The starting design was an antibody Fv set against the strands, helices and loops of a TIGR03618 family F420-dependent PPOX class oxidoreductase. Every structure and outcome described here was computed, and none was measured.

Target sequence: MSVMSSTNEKFLAILQGPYTGVLTTLFADGSPQSTPVWFLLDGDDVLFSTTAGAQKLRNIMGDGRATFAVYDPADDMSYVEVRGAIKISEDPTADTRDRIVQKHGYVDGSAFDAQGTQRFTLRLTPTKIIGR

Starting design: VH: QVQLQESGPGLVKPSETLSLTCAVSGYSLSRNDALGWIRQPPGKGLEWIGSISSSGSTYYNPSLKSRVTISVDTSKNQFSLKLSSVTAADTAVYYCAGRFKGQGKRDNWGQGTLVTVSS VL: QSVLTQPPSVSAAPGQKVTISCSGSSSEMRRFDTSWYQQLPGTAPKRLIYDDNKRPSGIPDRFSGSKSGTSATLGITGLQTGDEADYYCGTFDITTGRVFGGGTKLEIK

Numbering is sequential along each chain; binder residues are marked VH or VL, and all others belong to the target. VL R31 and VL D33 made backbone hydrogen bonds with I88, while VL F32, VL F92 and VL I94 gathered around F120. VH lay across P92 and T93. Basic side chains from the binder met E90, D95 and D98, and VL D52 paired with K87.

The first mutant combined VH N32W, VH K105N and VL F92R, and prediction placed it far below the starting design. The original residues had touched T93, paired with D95 and rested against E90 and F120, respectively. The mutant could not be placed reliably on the target, so the cause remained unresolved.

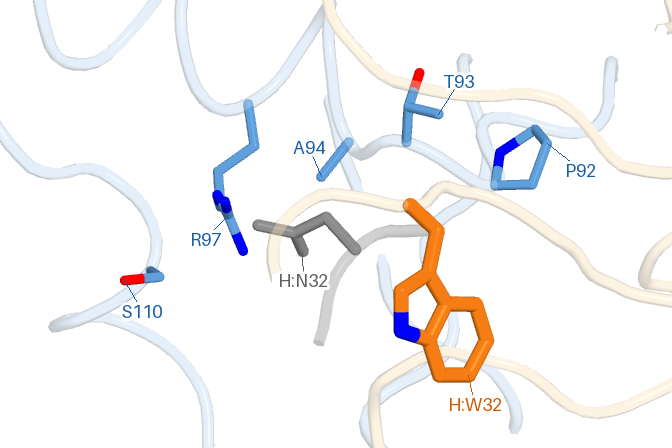
VH N32W overlaid on the starting pose near P92, T93 and A94, with the old side chain gray, the new one orange and target residues blue. Here and below, any dashes link polar atoms that lie close in one sampled model; a bond that most other predictions lack is treated as absent in the text.

Between the starting design and the VL R31A mutant, the better predicted binder was the mutant, by a wide margin. Alanine gave up the arginine's contacts with I60 and G64 but kept M61 and the backbone bond to I88. Neighbouring VL R30 gained hydrogen bonds to the I60 and M61 backbone, while VH lost some contact with T93 and G116. A small side chain may fit more easily beside this helix end. The mutant became the working design.

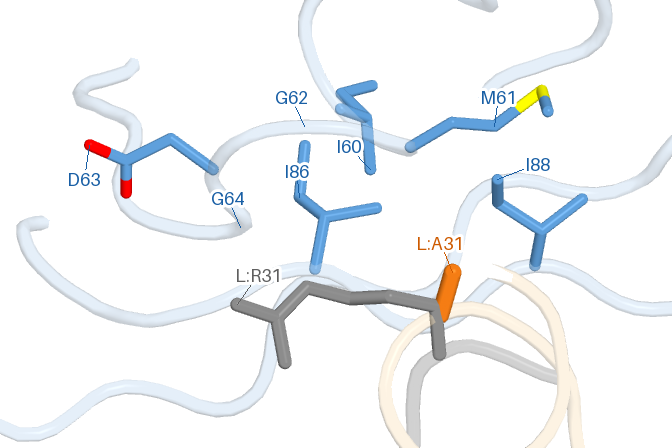
VL R31A beside target residues I60 to G64 and I88.

With VL S26A, VL D33G and VL D51S, modelled recognition of the target was far poorer. Glycine lost the backbone bond to I88 and the contact with S89, serine lost a salt bridge to R123, and alanine no longer grazed M61. Glycine's flexibility may have loosened the backbone pairing, although its effect was not isolated.

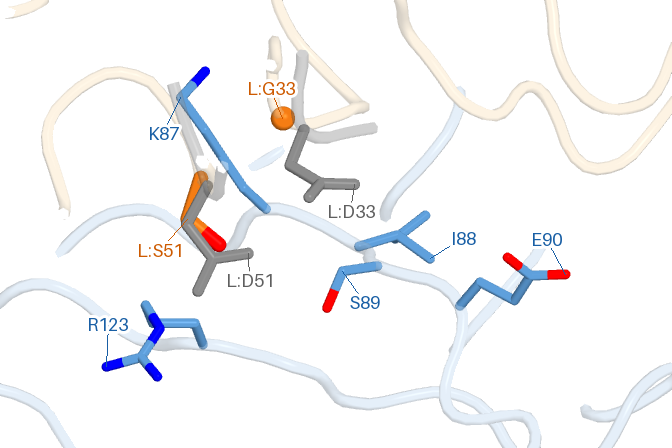
VL D33G and VL D51S with target residues K87 to E90 and R123.

Versus the working design, the VH S57N mutant was expected to bind about equally well. Asparagine, like serine, lay against G116 and hydrogen-bonded to its backbone, suggesting that either small polar residue could serve. The edit was not retained.

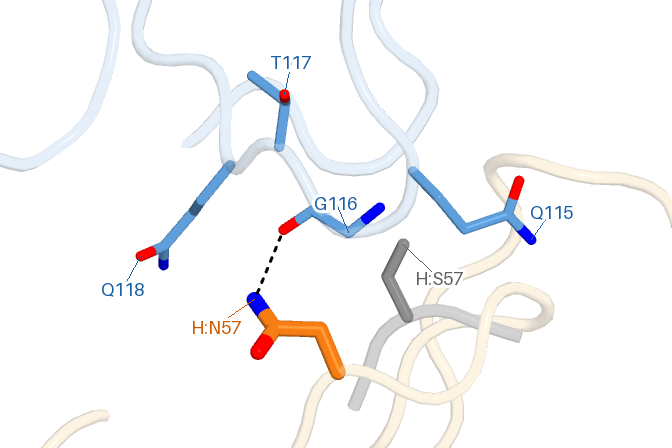
VH S57N beside target residues Q115 to Q118.

Together, VH Y59F, VL R30K and VL D51G were predicted to leave binding essentially unchanged, and were set aside. Contact with Q118 thinned, and both the bonds to the I60 and M61 backbone and the R123 salt bridge disappeared. Either these were dispensable, or new contacts from VL E28 to M61 and VL D33 to S89 compensated.

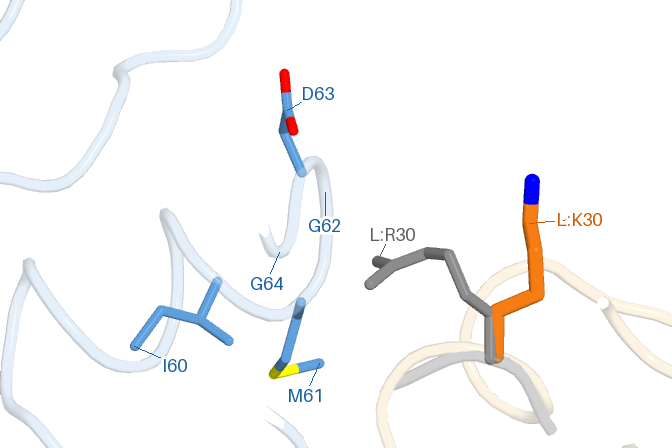
VL R30K near target residues I60 to G64.

Modelling put the combination of VH S53R, VH R99W and VL I94M above the working design. Where serine had made no lasting contact, VH R53 lay against P92 and hydrogen-bonded to its backbone. VH W99 only brushed T93, and VL M94 preserved the contacts with M61 and F120. Arginine's longer reach offered a plausible explanation, but no single edit could be credited. All three were carried forward.

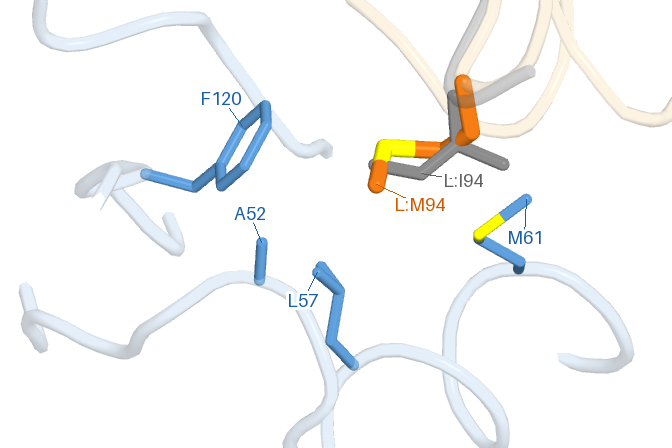
VL I94M among target residues A52, L57, M61 and F120.

Of the working design and its VL R98Y mutant, the better predicted binder was the working design. Arginine had formed a salt bridge with E90, whereas tyrosine found no stable partner, and VH R53 also lost its hydrogen bond to P92. A neutral ring apparently could not replace the positive charge facing this glutamate.

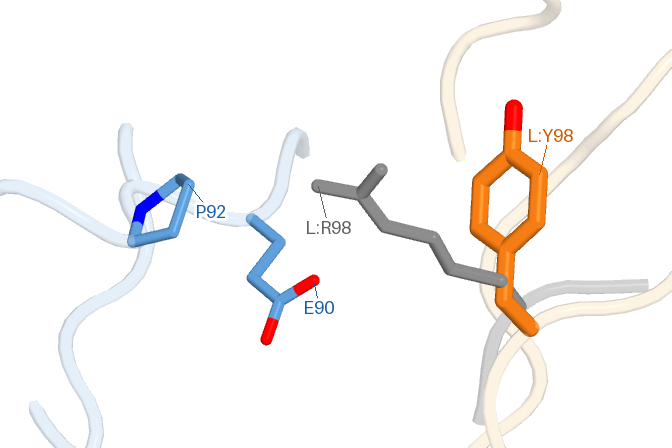
VL R98Y with target residues E90 and P92.

In the VH A34D mutant, computed recognition of the target was better, and the edit joined the working design. Both alanine and aspartate rested on P92. VH W99 now also settled against that proline, while VH Y59 lost a hydrogen bond to G116. The benefit may have been indirect, since the aspartate's own target contacts did not explain it.

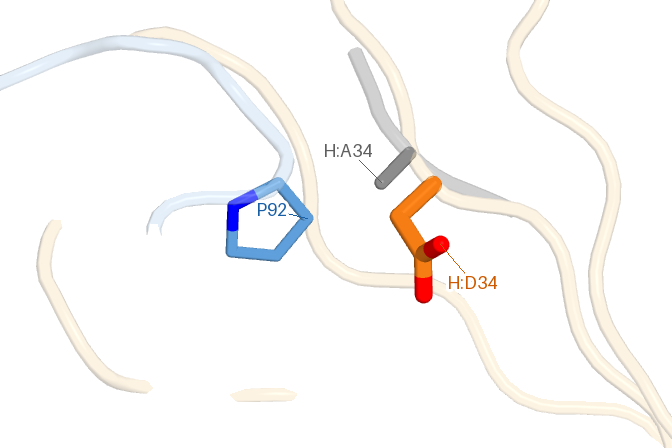
VH A34D beside target residue P92.

Compared with the working design, the VL F92V mutant was expected to be the weaker binder. Phenylalanine had spanned E90 and F120, but valine reached only E90. Hydrogen bonds from VH K105 to S89 and from VL R30 to I60 and M61 were also lost. Valine was probably too short to maintain the hydrophobic cluster around F120.

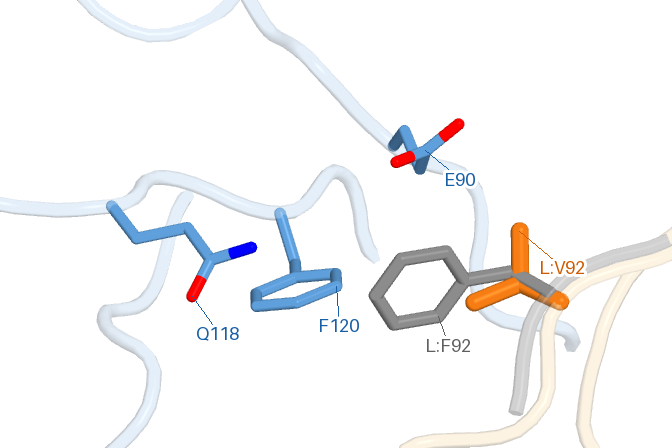
VL F92V with target residues E90, Q118 and F120.

VH K101R was predicted to make little difference to binding. Arginine kept the hydrogen bond to the T93 backbone and the salt bridge with D98, though not the one with D95. Either long cation seemed to suit this acidic patch, and lysine stayed in the working design.

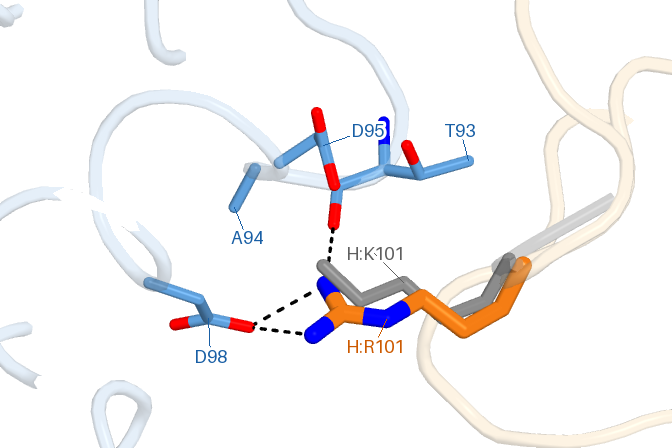
VH K101R near target residues T93, A94, D95 and D98.

The calculations placed VL D33L level with the working design. Leucine retained the backbone bond to I88 and spread its contacts from S89 to K87, I88 and R123, while VL R30 lost its bond to I60. This tolerance suggested that the main chain mattered more here than the side chain's charge. The edit was not adopted.

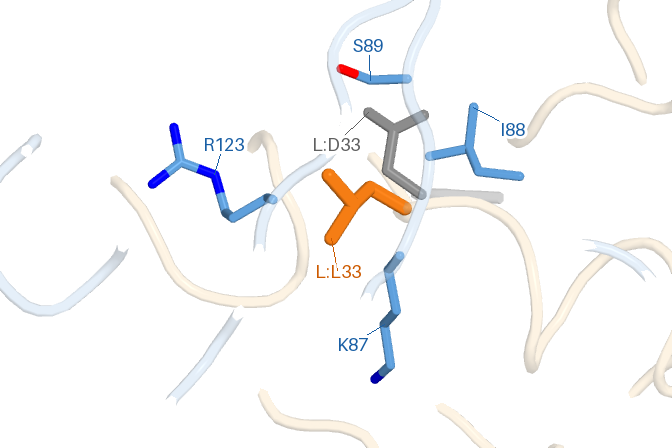
VL D33L with target residues K87, I88, S89 and R123.

Between the VH S55N mutant and the working design, prediction favored neither, so serine remained. Serine had only skimmed Q115, whereas asparagine hydrogen-bonded to it through its own backbone. Such a bond to a loop residue may gain little over bonds to water.

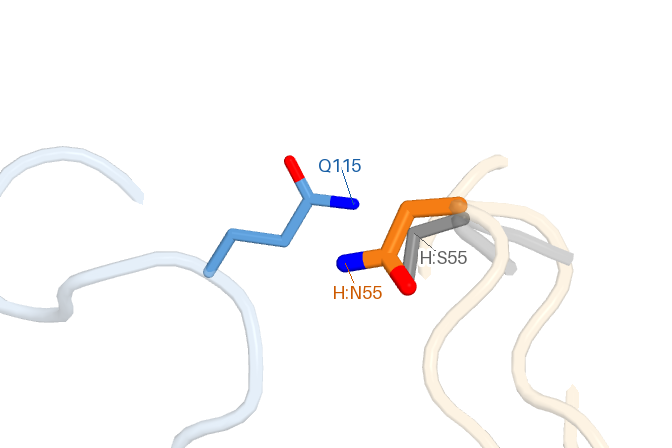
VH S55N beside target residue Q115.

In the mutant bearing VH D34R, VH Y59F and VL F32M, predicted recognition was much poorer. VL M32 kept M61 and I88 but lost F120, and VH F59 still met Q118. VH R34 gained a hydrogen bond to the P92 backbone, yet VH R53 no longer rested on that proline, and VL D51 lost its salt bridge with R123. Lost aromatic packing or repulsion between the two VH arginines could each have contributed.

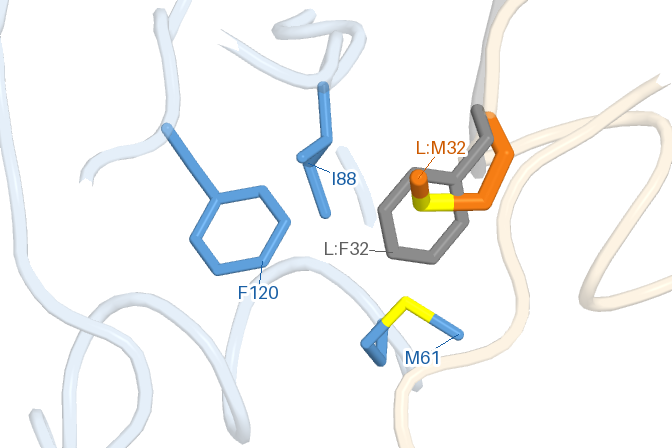
VL F32M among target residues M61, I88 and F120.

Relative to the working design, the mutant with VH S57T, VL R30Y and VL D52Y was modelled as the weaker binder. Threonine, like serine, hardly reached G116. VL Y30 exchanged the bonds to I60 and M61 for one from its backbone to K87, and VL Y52 lost the K87 salt bridge. Removing that lysine's acidic partner may have been costly, though the edits could not be separated.

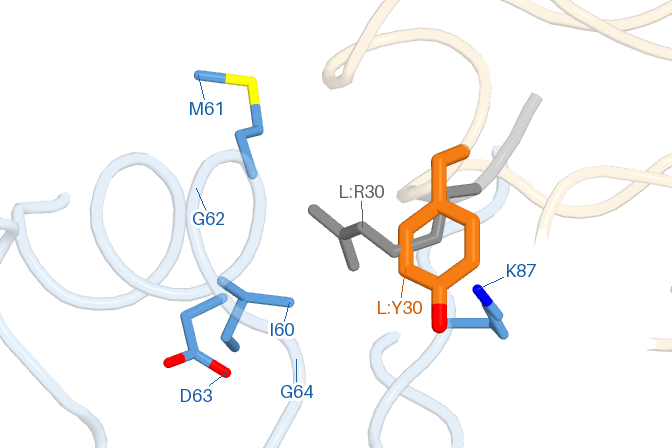
VL R30Y near target residues I60 to G64 and K87.

VH F100V, VL A31Y and VL D51E together were predicted to give a poorer binder. Valine lost a slight contact with T93, and glutamate preserved the R123 salt bridge. Tyrosine extended over M61 to G64 and bonded to the G62 backbone, but contacts from VL R30 to I60, VH K101 to T93 and VH K105 to S89 were reduced or lost. The result fitted a preference for a small residue at VL position 31 without proving it.

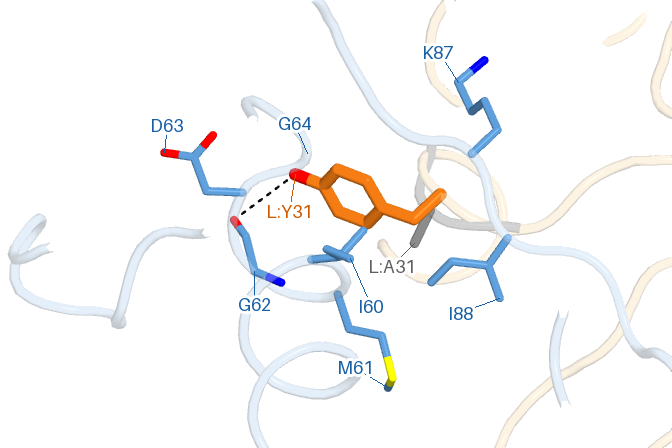
VL A31Y with target residues I60 to G64, K87 and I88.

Prediction placed the combination of VH N32L, VH R53I and VL D52W far below the working design. Leucine lost contact with T93, isoleucine still touched P92 but had no side-chain donor for its backbone, and tryptophan forfeited the K87 salt bridge. VH W99 also withdrew from P92, and VH K105 lost its bond to S89. Hydrophobic replacements probably left polar target groups without partners, although each edit's share was unknown.

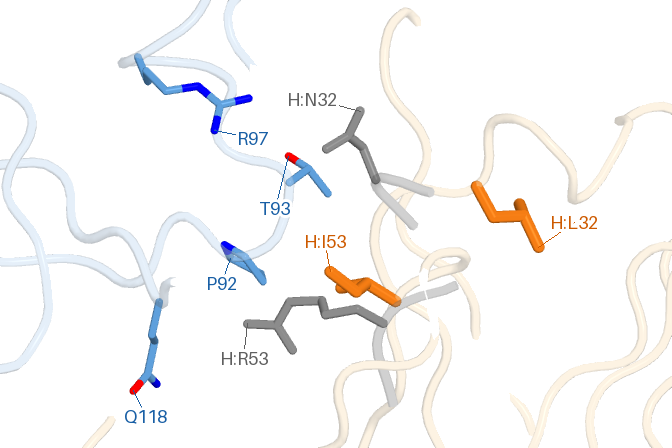
VH R53I and VH N32L near target residues P92, T93, R97 and Q118.

The best design overall carried VH A34D, VH S53R, VH R99W, VL R31A and VL I94M. It was predicted to bind far better than the starting design, and its interface was modelled with confidence.

Final design: VH: QVQLQESGPGLVKPSETLSLTCAVSGYSLSRNDDLGWIRQPPGKGLEWIGSIRSSGSTYYNPSLKSRVTISVDTSKNQFSLKLSSVTAADTAVYYCAGWFKGQGKRDNWGQGTLVTVSS VL: QSVLTQPPSVSAAPGQKVTISCSGSSSEMRAFDTSWYQQLPGTAPKRLIYDDNKRPSGIPDRFSGSKSGTSATLGITGLQTGDEADYYCGTFDMTTGRVFGGGTKLEIK

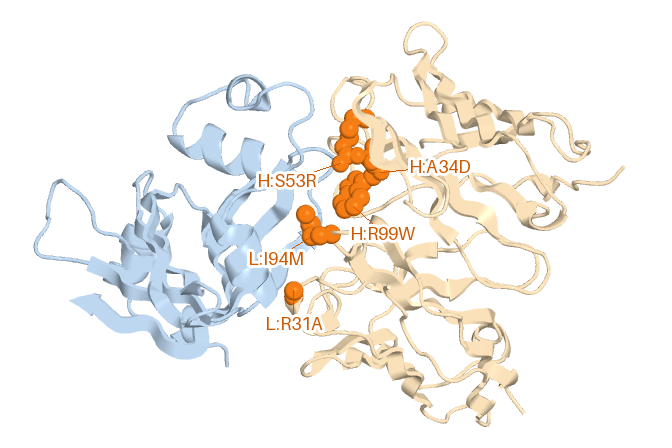
The whole final complex, with the target pale blue, the binder pale orange and side chains that differ from the start as orange spheres.

Taken together, the predictions favored a binder that paired its backbone with I88, using a small residue at VL position 31 and either aspartate or leucine at VL position 33. Around M61 and F120 they favored hydrophobic side chains, with phenylalanine at VL position 92 and, less certainly, at VL position 32. Complementary charge was best supported for VL R98 opposite E90. Lysine or arginine served at VH position 101 near D98, while support for VL D52 opposite K87 came only from combined edits. At P92, the preferred arrangement was VH D34 alongside VH W99 and the long hydrogen-bond donor VH R53.

The predictions argued against arginine at VL position 31, valine at VL position 92 and loss of the cation facing E90. More tentatively, they disfavored glycine at VL position 33 and aromatic residues at VL position 52. Extra contacts alone, whether to Q115 or along K87 to S89, brought no predicted gain.